# Shaping a nanobody against a YecA family protein

A tryptophan stands out at this binding site, set in a strand among small polar and acidic residues, near a helix and a loop. The target is a YecA family protein from Pseudomonadota, possibly a single domain of it. All structures and binding outcomes here come from computer prediction, and none is measured.

Target sequence: MFDDANGPKLIYSKYGGPIEEDGITVEVRIYRLETSNEWTLEVVDDTGTSTVWEGTFSSDREAFIEFKLTVEEEGMVTFLNDPLDSEVAPVVRH

Starting nanobody: QVQLVESGGGLVQAGGSLRLSCAASGSLSSMKKVGWYRQAPGKQRELVAAIHGLTRIKYADSVKGRFTLSRDNAKNTVYLQMNSLKPEDTAVYYCNVEDTYSYWGQGTQVTVSS

Predicted starting complex, target first:
Amino acid sequence: MFDDANGPKLIYSKYGGPIEEDGITVEVRIYRLETSNEWTLEVVDDTGTSTVWEGTFSSDREAFIEFKLTVEEEGMVTFLNDPLDSEVAPVVRH
Amino acid sequence: QVQLVESGGGLVQAGGSLRLSCAASGSLSSMKKVGWYRQAPGKQRELVAAIHGLTRIKYADSVKGRFTLSRDNAKNTVYLQMNSLKPEDTAVYYCNVEDTYSYWGQGTQVTVSS
Repeated sequence: MFDDANGPKLIYSKYGGPIEEDGITVEVRIYRLETSNEWTLEVVDDTGTSTVWEGTFSSDREAFIEFKLTVEEEGMVTFLNDPLDSEVAPVVRH
Repeated sequence: QVQLVESGGGLVQAGGSLRLSCAASGSLSSMKKVGWYRQAPGKQRELVAAIHGLTRIKYADSVKGRFTLSRDNAKNTVYLQMNSLKPEDTAVYYCNVEDTYSYWGQGTQVTVSS
């Protein structure tokens, strides 16, 4: 099946775009296939690290609200490239 | 506390596929983060892909579109499907799970030859 190299295009929401908070800038991408009513939420940091919600949203506004709730709860840092930021499990001391 | 057993690594030709598995001794559905990191010789360990909470998957730019992270909560197992492999993907791949603490597997070698 070739002929779909330029298949259904993506429709991007105006709720998306670059957003800066707490000194961190991300690209919020809220999009759907033009053939679908289901929106995808993706957030990309400045290194290209992509955070994608597995589920879809019935409206672009609901996707944006989810982004705002995530920032409120976890901070913008949740979207950054995060190589080794957690405490390692305790070891026995002697 | 949490033990992680990795499998599925090996030698593969460029363009090939591998599927890594990581079986956990505890429930993965209660973890804040579950995923894979990798480290090539002489390089820093870097994120490959990770599930955050129950609904979000983070992918490094270098693997986006080629690697897919998934999990089977009934088997407490997380999978990394690696397609369109390149020599640059050669590394030791580590399973990582996190709650208050971070737990690591021993690593599995992936070698991609041209």

Numbering is sequential along each chain, with no antibody scheme, and all mutations are in the binder. Initially, binder CDR2 pairs backbone to backbone with target S50, V52 and E54, while CDR3 lies along the loop around target S86. The starting design is the current lead until another surpasses it.

## L28I, G53R and Y59V

Would L28I, G53R and Y59V likely compromise the binder's hold on the target?

Result: Unlikely; the predicted hold tightens, and this becomes the current lead. In CDR2, G53 has no steady contact, whereas R53 packs against target E74 and forms a salt bridge with it. That charge pairing plausibly helps, though no mutation is isolated. V59 retains the backbone hydrogen bond to target S50, and CDR1 position 28 makes no steady contact either way.

The pose shifts, and binder Y37 gains a hydrogen bond to target D82. Binder K64, Y101 and S102 lose contacts with target E42, A89 and E87, respectively.

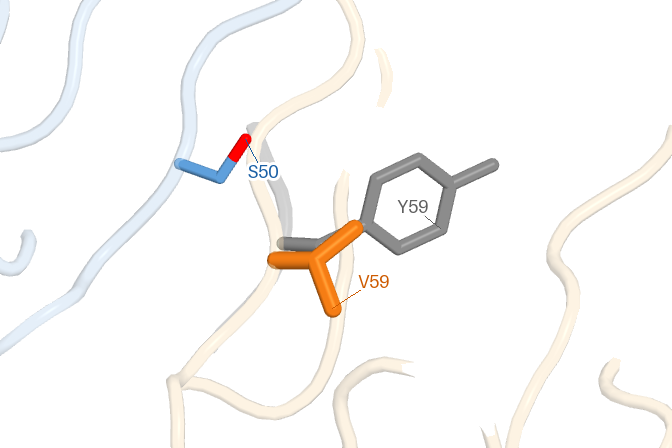
Y59V beside target S50, with the old side chain gray, the new one orange and target residues blue. The close-ups each come from a single predicted structure, whose polar contacts are dashed; the description keeps to bonds found in a majority of the models.

## K32P

True or false: K32P changes predicted binding very little.

Result: True, and the current lead stays. Neither lysine nor proline at this CDR1 position touches the target consistently.

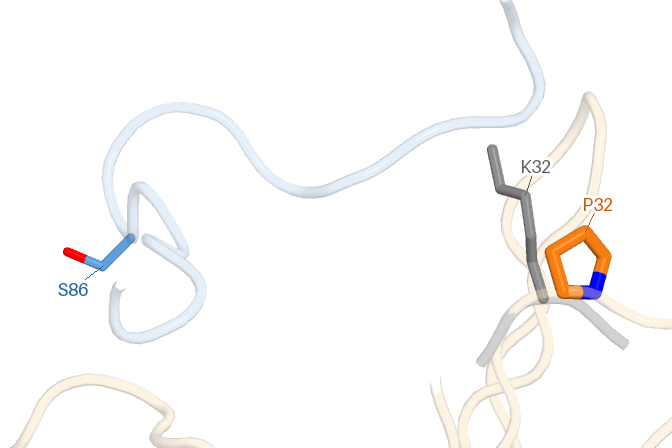
K32P with target S86.

## R53N, V59Y and E98V

How does the variant with R53N, V59Y and E98V fare against the current lead?

Result: It fares worse in the model and is dropped. Short, neutral N53 only grazes target E74, so the lost salt bridge is a likely cause. Y59 preserves the backbone bond to target S50, and CDR3 position 98 has no steady contact before or after.

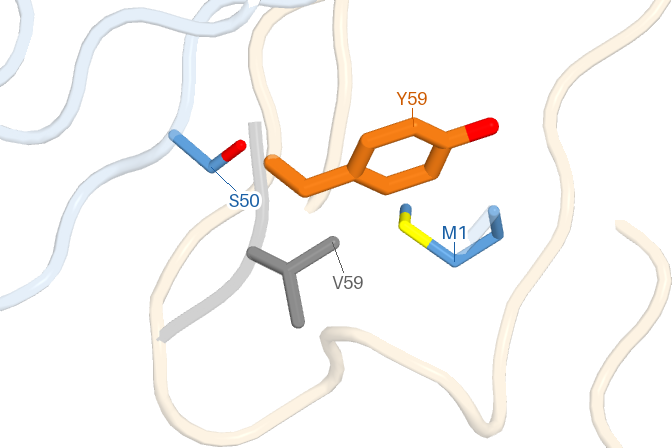
V59Y with target M1 and S50.

## K33P, I57V and S102Q

Is it true that K33P, I57V and S102Q would leave binding unaffected?

Result: No, predicted binding drops, and the mutations are discarded. In CDR1, P33 cannot make lysine's salt bridge to target D82, and binder Y37 also loses its bond there. These losses may outweigh the new packing of Q102, in CDR3, against target P90. Like isoleucine, V57 in CDR2 bonds through its backbone to target V52 and rests against target E54.

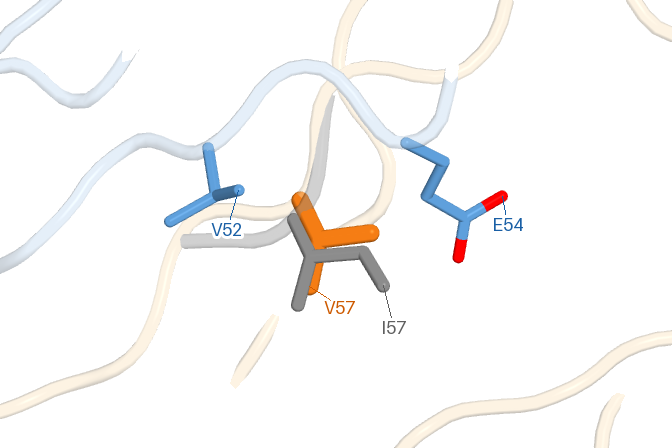
I57V with target V52 and E54.

## I57V, K58S and V59T

True or false: I57V, K58S and V59T strengthen predicted binding.

Result: True, and this becomes the current lead. K58 lies against target T49 and F79 and bonds to the backbone of target T78 and L80. S58 trades all this for a hydrogen bond to target T51. V57 and T59 maintain the backbone pairing, while the pose shifts and binder Y37 releases target D82.

A small serine between two β-branched residues, which favor strands, may let CDR2 sit more closely, but their individual contributions are unknown.

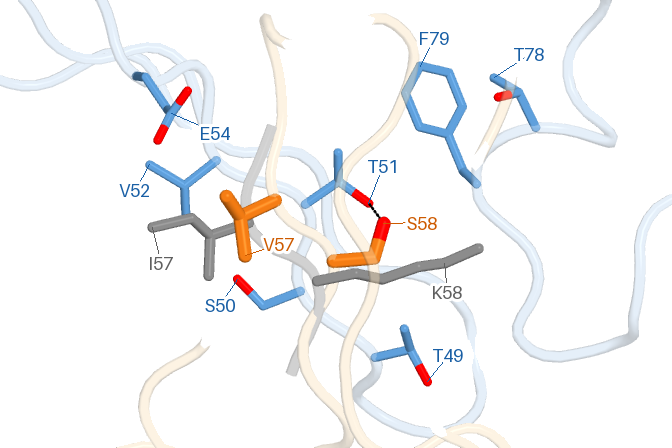
K58S and I57V with target T49, S50, T51, V52, E54, T78 and F79.

## D99S

Assume D99S is introduced. Is binding predicted to drop?

Result: No, it is predicted to stay level, so the current lead remains. CDR3 position 99 makes no steady contact in either form. Binder Y101 picks up packing against target A89, with no apparent benefit.

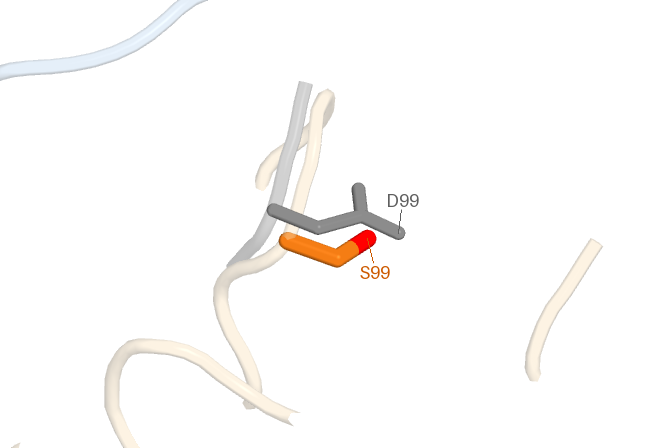
D99S, with no target residue close enough to draw.

## K32S, S58N and S102M

Would K32S, S58N and S102M likely compromise the binder's hold?

Result: Yes, the predicted hold weakens sharply, and the variant is dropped. The model finds no reliable pose, so the new contacts are unknown. In the current lead, K32 has no steady partner, S58 bonds to target T51, and S102 rests against target V88. Asparagine may fit poorly in serine's place within the paired strand, although the other mutations could contribute.

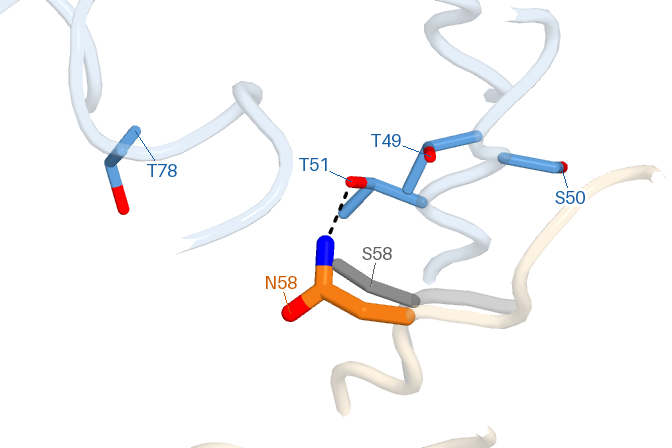
S58N with target T49, S50, T51 and T78.

## R56L

True or false: R56L changes predicted binding very little.

Result: False; it deteriorates greatly, and R56 stays. This CDR2 arginine lies against target T51 and the tryptophan, W53, while forming a salt bridge with target E74. With leucine, the binder cannot be placed confidently. Leucine offers a nonpolar surface but lacks arginine's reach and charge, suggesting that this spot needs more than hydrophobic packing.

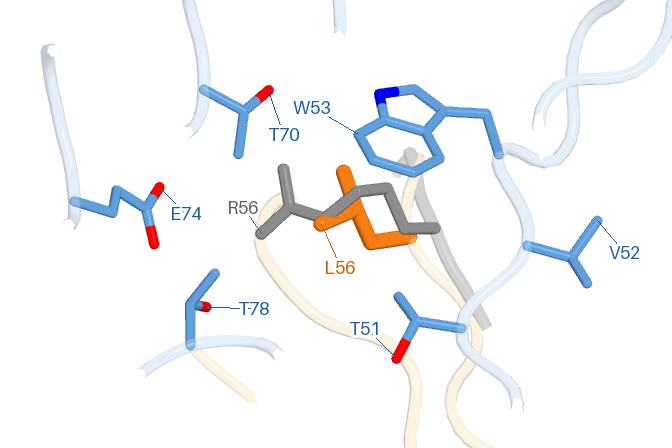
R56L with target T51, V52, W53, T70, E74 and T78.

## S102E

How does the S102E variant fare against the current lead?

Result: It fares about equally in the model and is not kept. The packing partner changes from target V88 to target L84, apparently an even exchange.

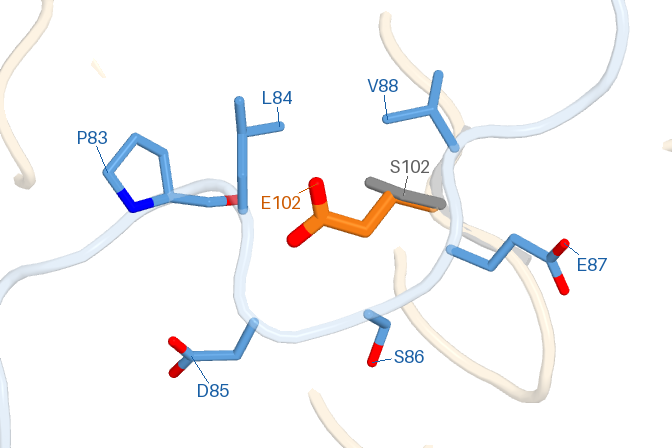
S102E with the target loop from P83 to V88.

## E98N

Is it true that E98N would leave predicted binding unaffected?

Result: Yes, essentially, and E98 stays. Glutamate only brushes target L84 and S86, and asparagine only brushes target D85 and S86. Such light contact probably leaves little to gain or lose.

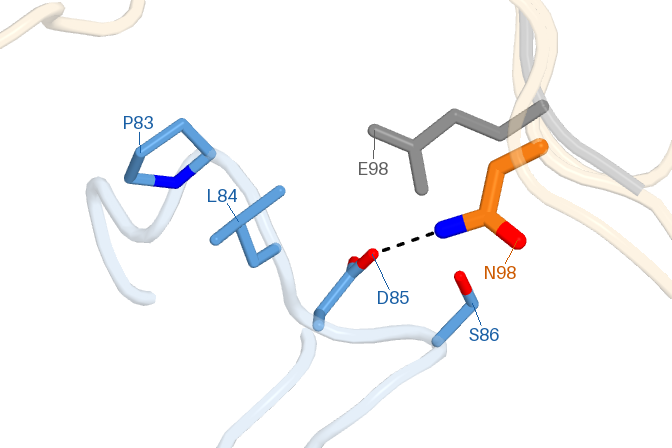
E98N with target P83, L84, D85 and S86.

## R56W, D99N and Y101F

True or false: R56W, D99N and Y101F strengthen predicted binding.

Result: False; it becomes far weaker, with no dependable pose, and the variant is dropped. Binder D99 and Y101 have no steady contacts to lose, which points toward R56W. Tryptophan could in principle pack against target W53, but like leucine it cannot form the salt bridge to target E74.

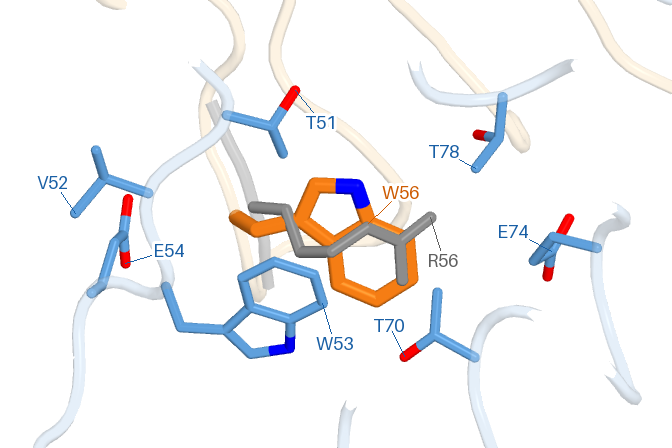
R56W with target T51, V52, W53, E54, T70, E74 and T78.

## S102T

Assume S102T is introduced. Is binding predicted to drop?

Result: No, it is predicted to stay level, and S102 remains. T102 exchanges packing against target V88 for packing against target S86 and backbone bonds to target E87 and A89. This loop seems to accept several arrangements equally well.

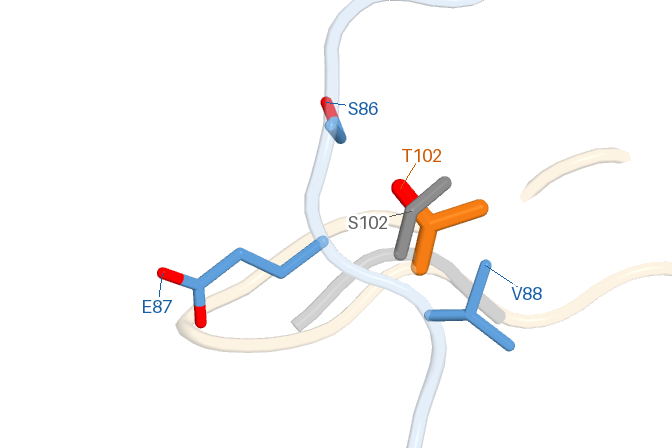
S102T with target S86, E87 and V88.

## T55Y, S58L and S102N

Would T55Y, S58L and S102N likely compromise the binder's hold?

Result: Yes, severely in the model, which settles on no trustworthy pose. The current lead stays. Its T55, in CDR2, bonds through the backbone to target E54, and its S102 touches target V88. Leucine cannot reproduce the hydrogen bond from S58 to target T51, and Y55 adds bulk to the same strand. Either might disturb the pairing, but the effects cannot be separated.

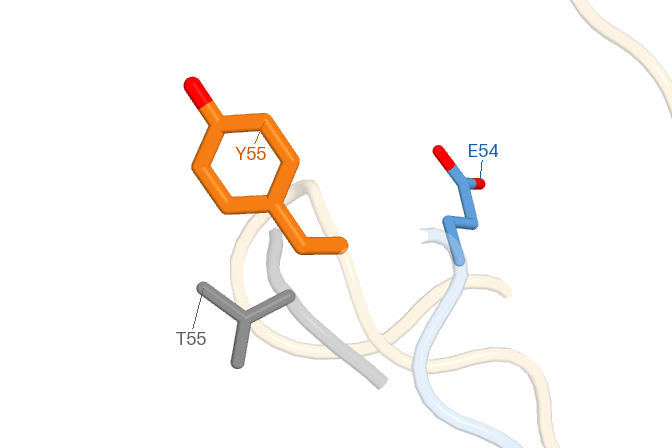
T55Y with target E54.

## T100D

True or false: T100D changes predicted binding very little.

Result: False; it improves, and this becomes the current lead. In CDR3, T100 has no steady contact and D100 merely skims target L84, so direct contacts do not explain the gain. An indirect effect on the loop's shape is possible.

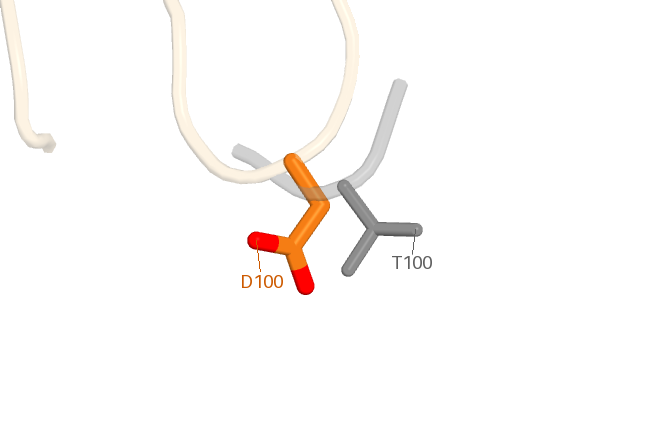
T100D, with no target residue near enough to show.

## V57F, T59L and E98V

How does the variant with V57F, T59L and E98V fare against the current lead?

Result: It fares far worse in the model and is discarded. F57 and L59 preserve the strand contacts. However, E98 in the current lead packs against target L84 and bonds to its backbone, whereas V98 makes no steady contact. The pose shifts, binder Y37 and H52 lose hydrogen bonds to target N81, and R53 loses its packing against target E74. Intact backbone pairing appears insufficient when the surrounding contacts slip.

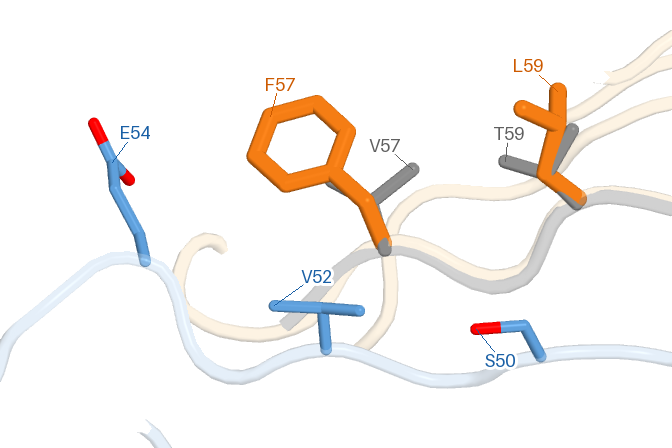
V57F and T59L with target S50, V52 and E54.

## S58Y

Is it true that S58Y would leave binding unaffected?

Result: No, predicted binding falls steeply, no reliable pose emerges, and S58 stays. In the current lead, its hydroxyl bonds to both target T51 and N81. Tyrosine carries its hydroxyl on a large, rigid ring, which probably can neither fit there nor bend away as the original lysine might.

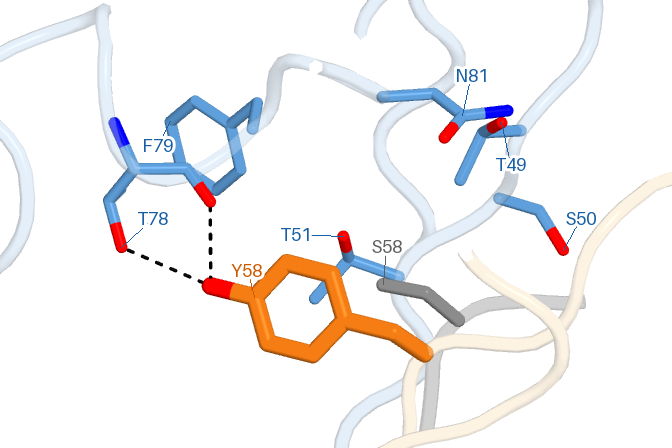
S58Y with target T49, S50, T51, T78, F79 and N81.

## The final design

The best design overall carries L28I, G53R, I57V, K58S, Y59T and T100D. It is predicted to bind far better than the start, with a confidently modelled interface.

Final nanobody: QVQLVESGGGLVQAGGSLRLSCAASGSISSMKKVGWYRQAPGKQRELVAAIHRLTRVSTADSVKGRFTLSRDNAKNTVYLQMNSLKPEDTAVYYCNVEDDYSYWGQGTQVTVSS

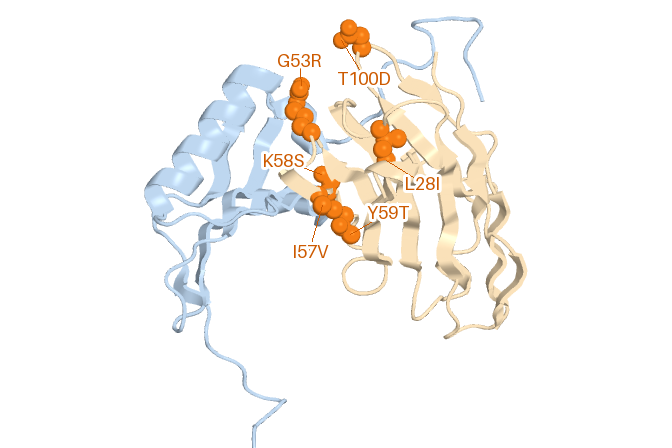
The final complex, with the target pale blue, the binder pale orange and side chains that differ from the start as orange spheres.

## What this target wants

The predictions favor a CDR2 strand whose positions 55, 57 and 59 pair with target E54, V52 and S50. The best design has threonine, valine and threonine there, all compact and β-branched. Single mutations give the clearest support to arginine at 56, lying against target W53 and reaching target E74, and to serine at 58, bonding to target T51 and N81. A second arginine at 53 also appears to help.

Around this core, binder Y37 and H52 bond to target N81, K64 pairs with target E42, and E98 holds target L84. Aspartate is favored at 100 for unclear reasons, while 32, 99 and 102 tolerate the single mutations tried.

The predictions argue against hydrophobic replacements at 56 and a bulky ring at 58. More tentatively, since these come only in combinations, they disfavor N or L at 58, N at 53, P at 33 and V at 98.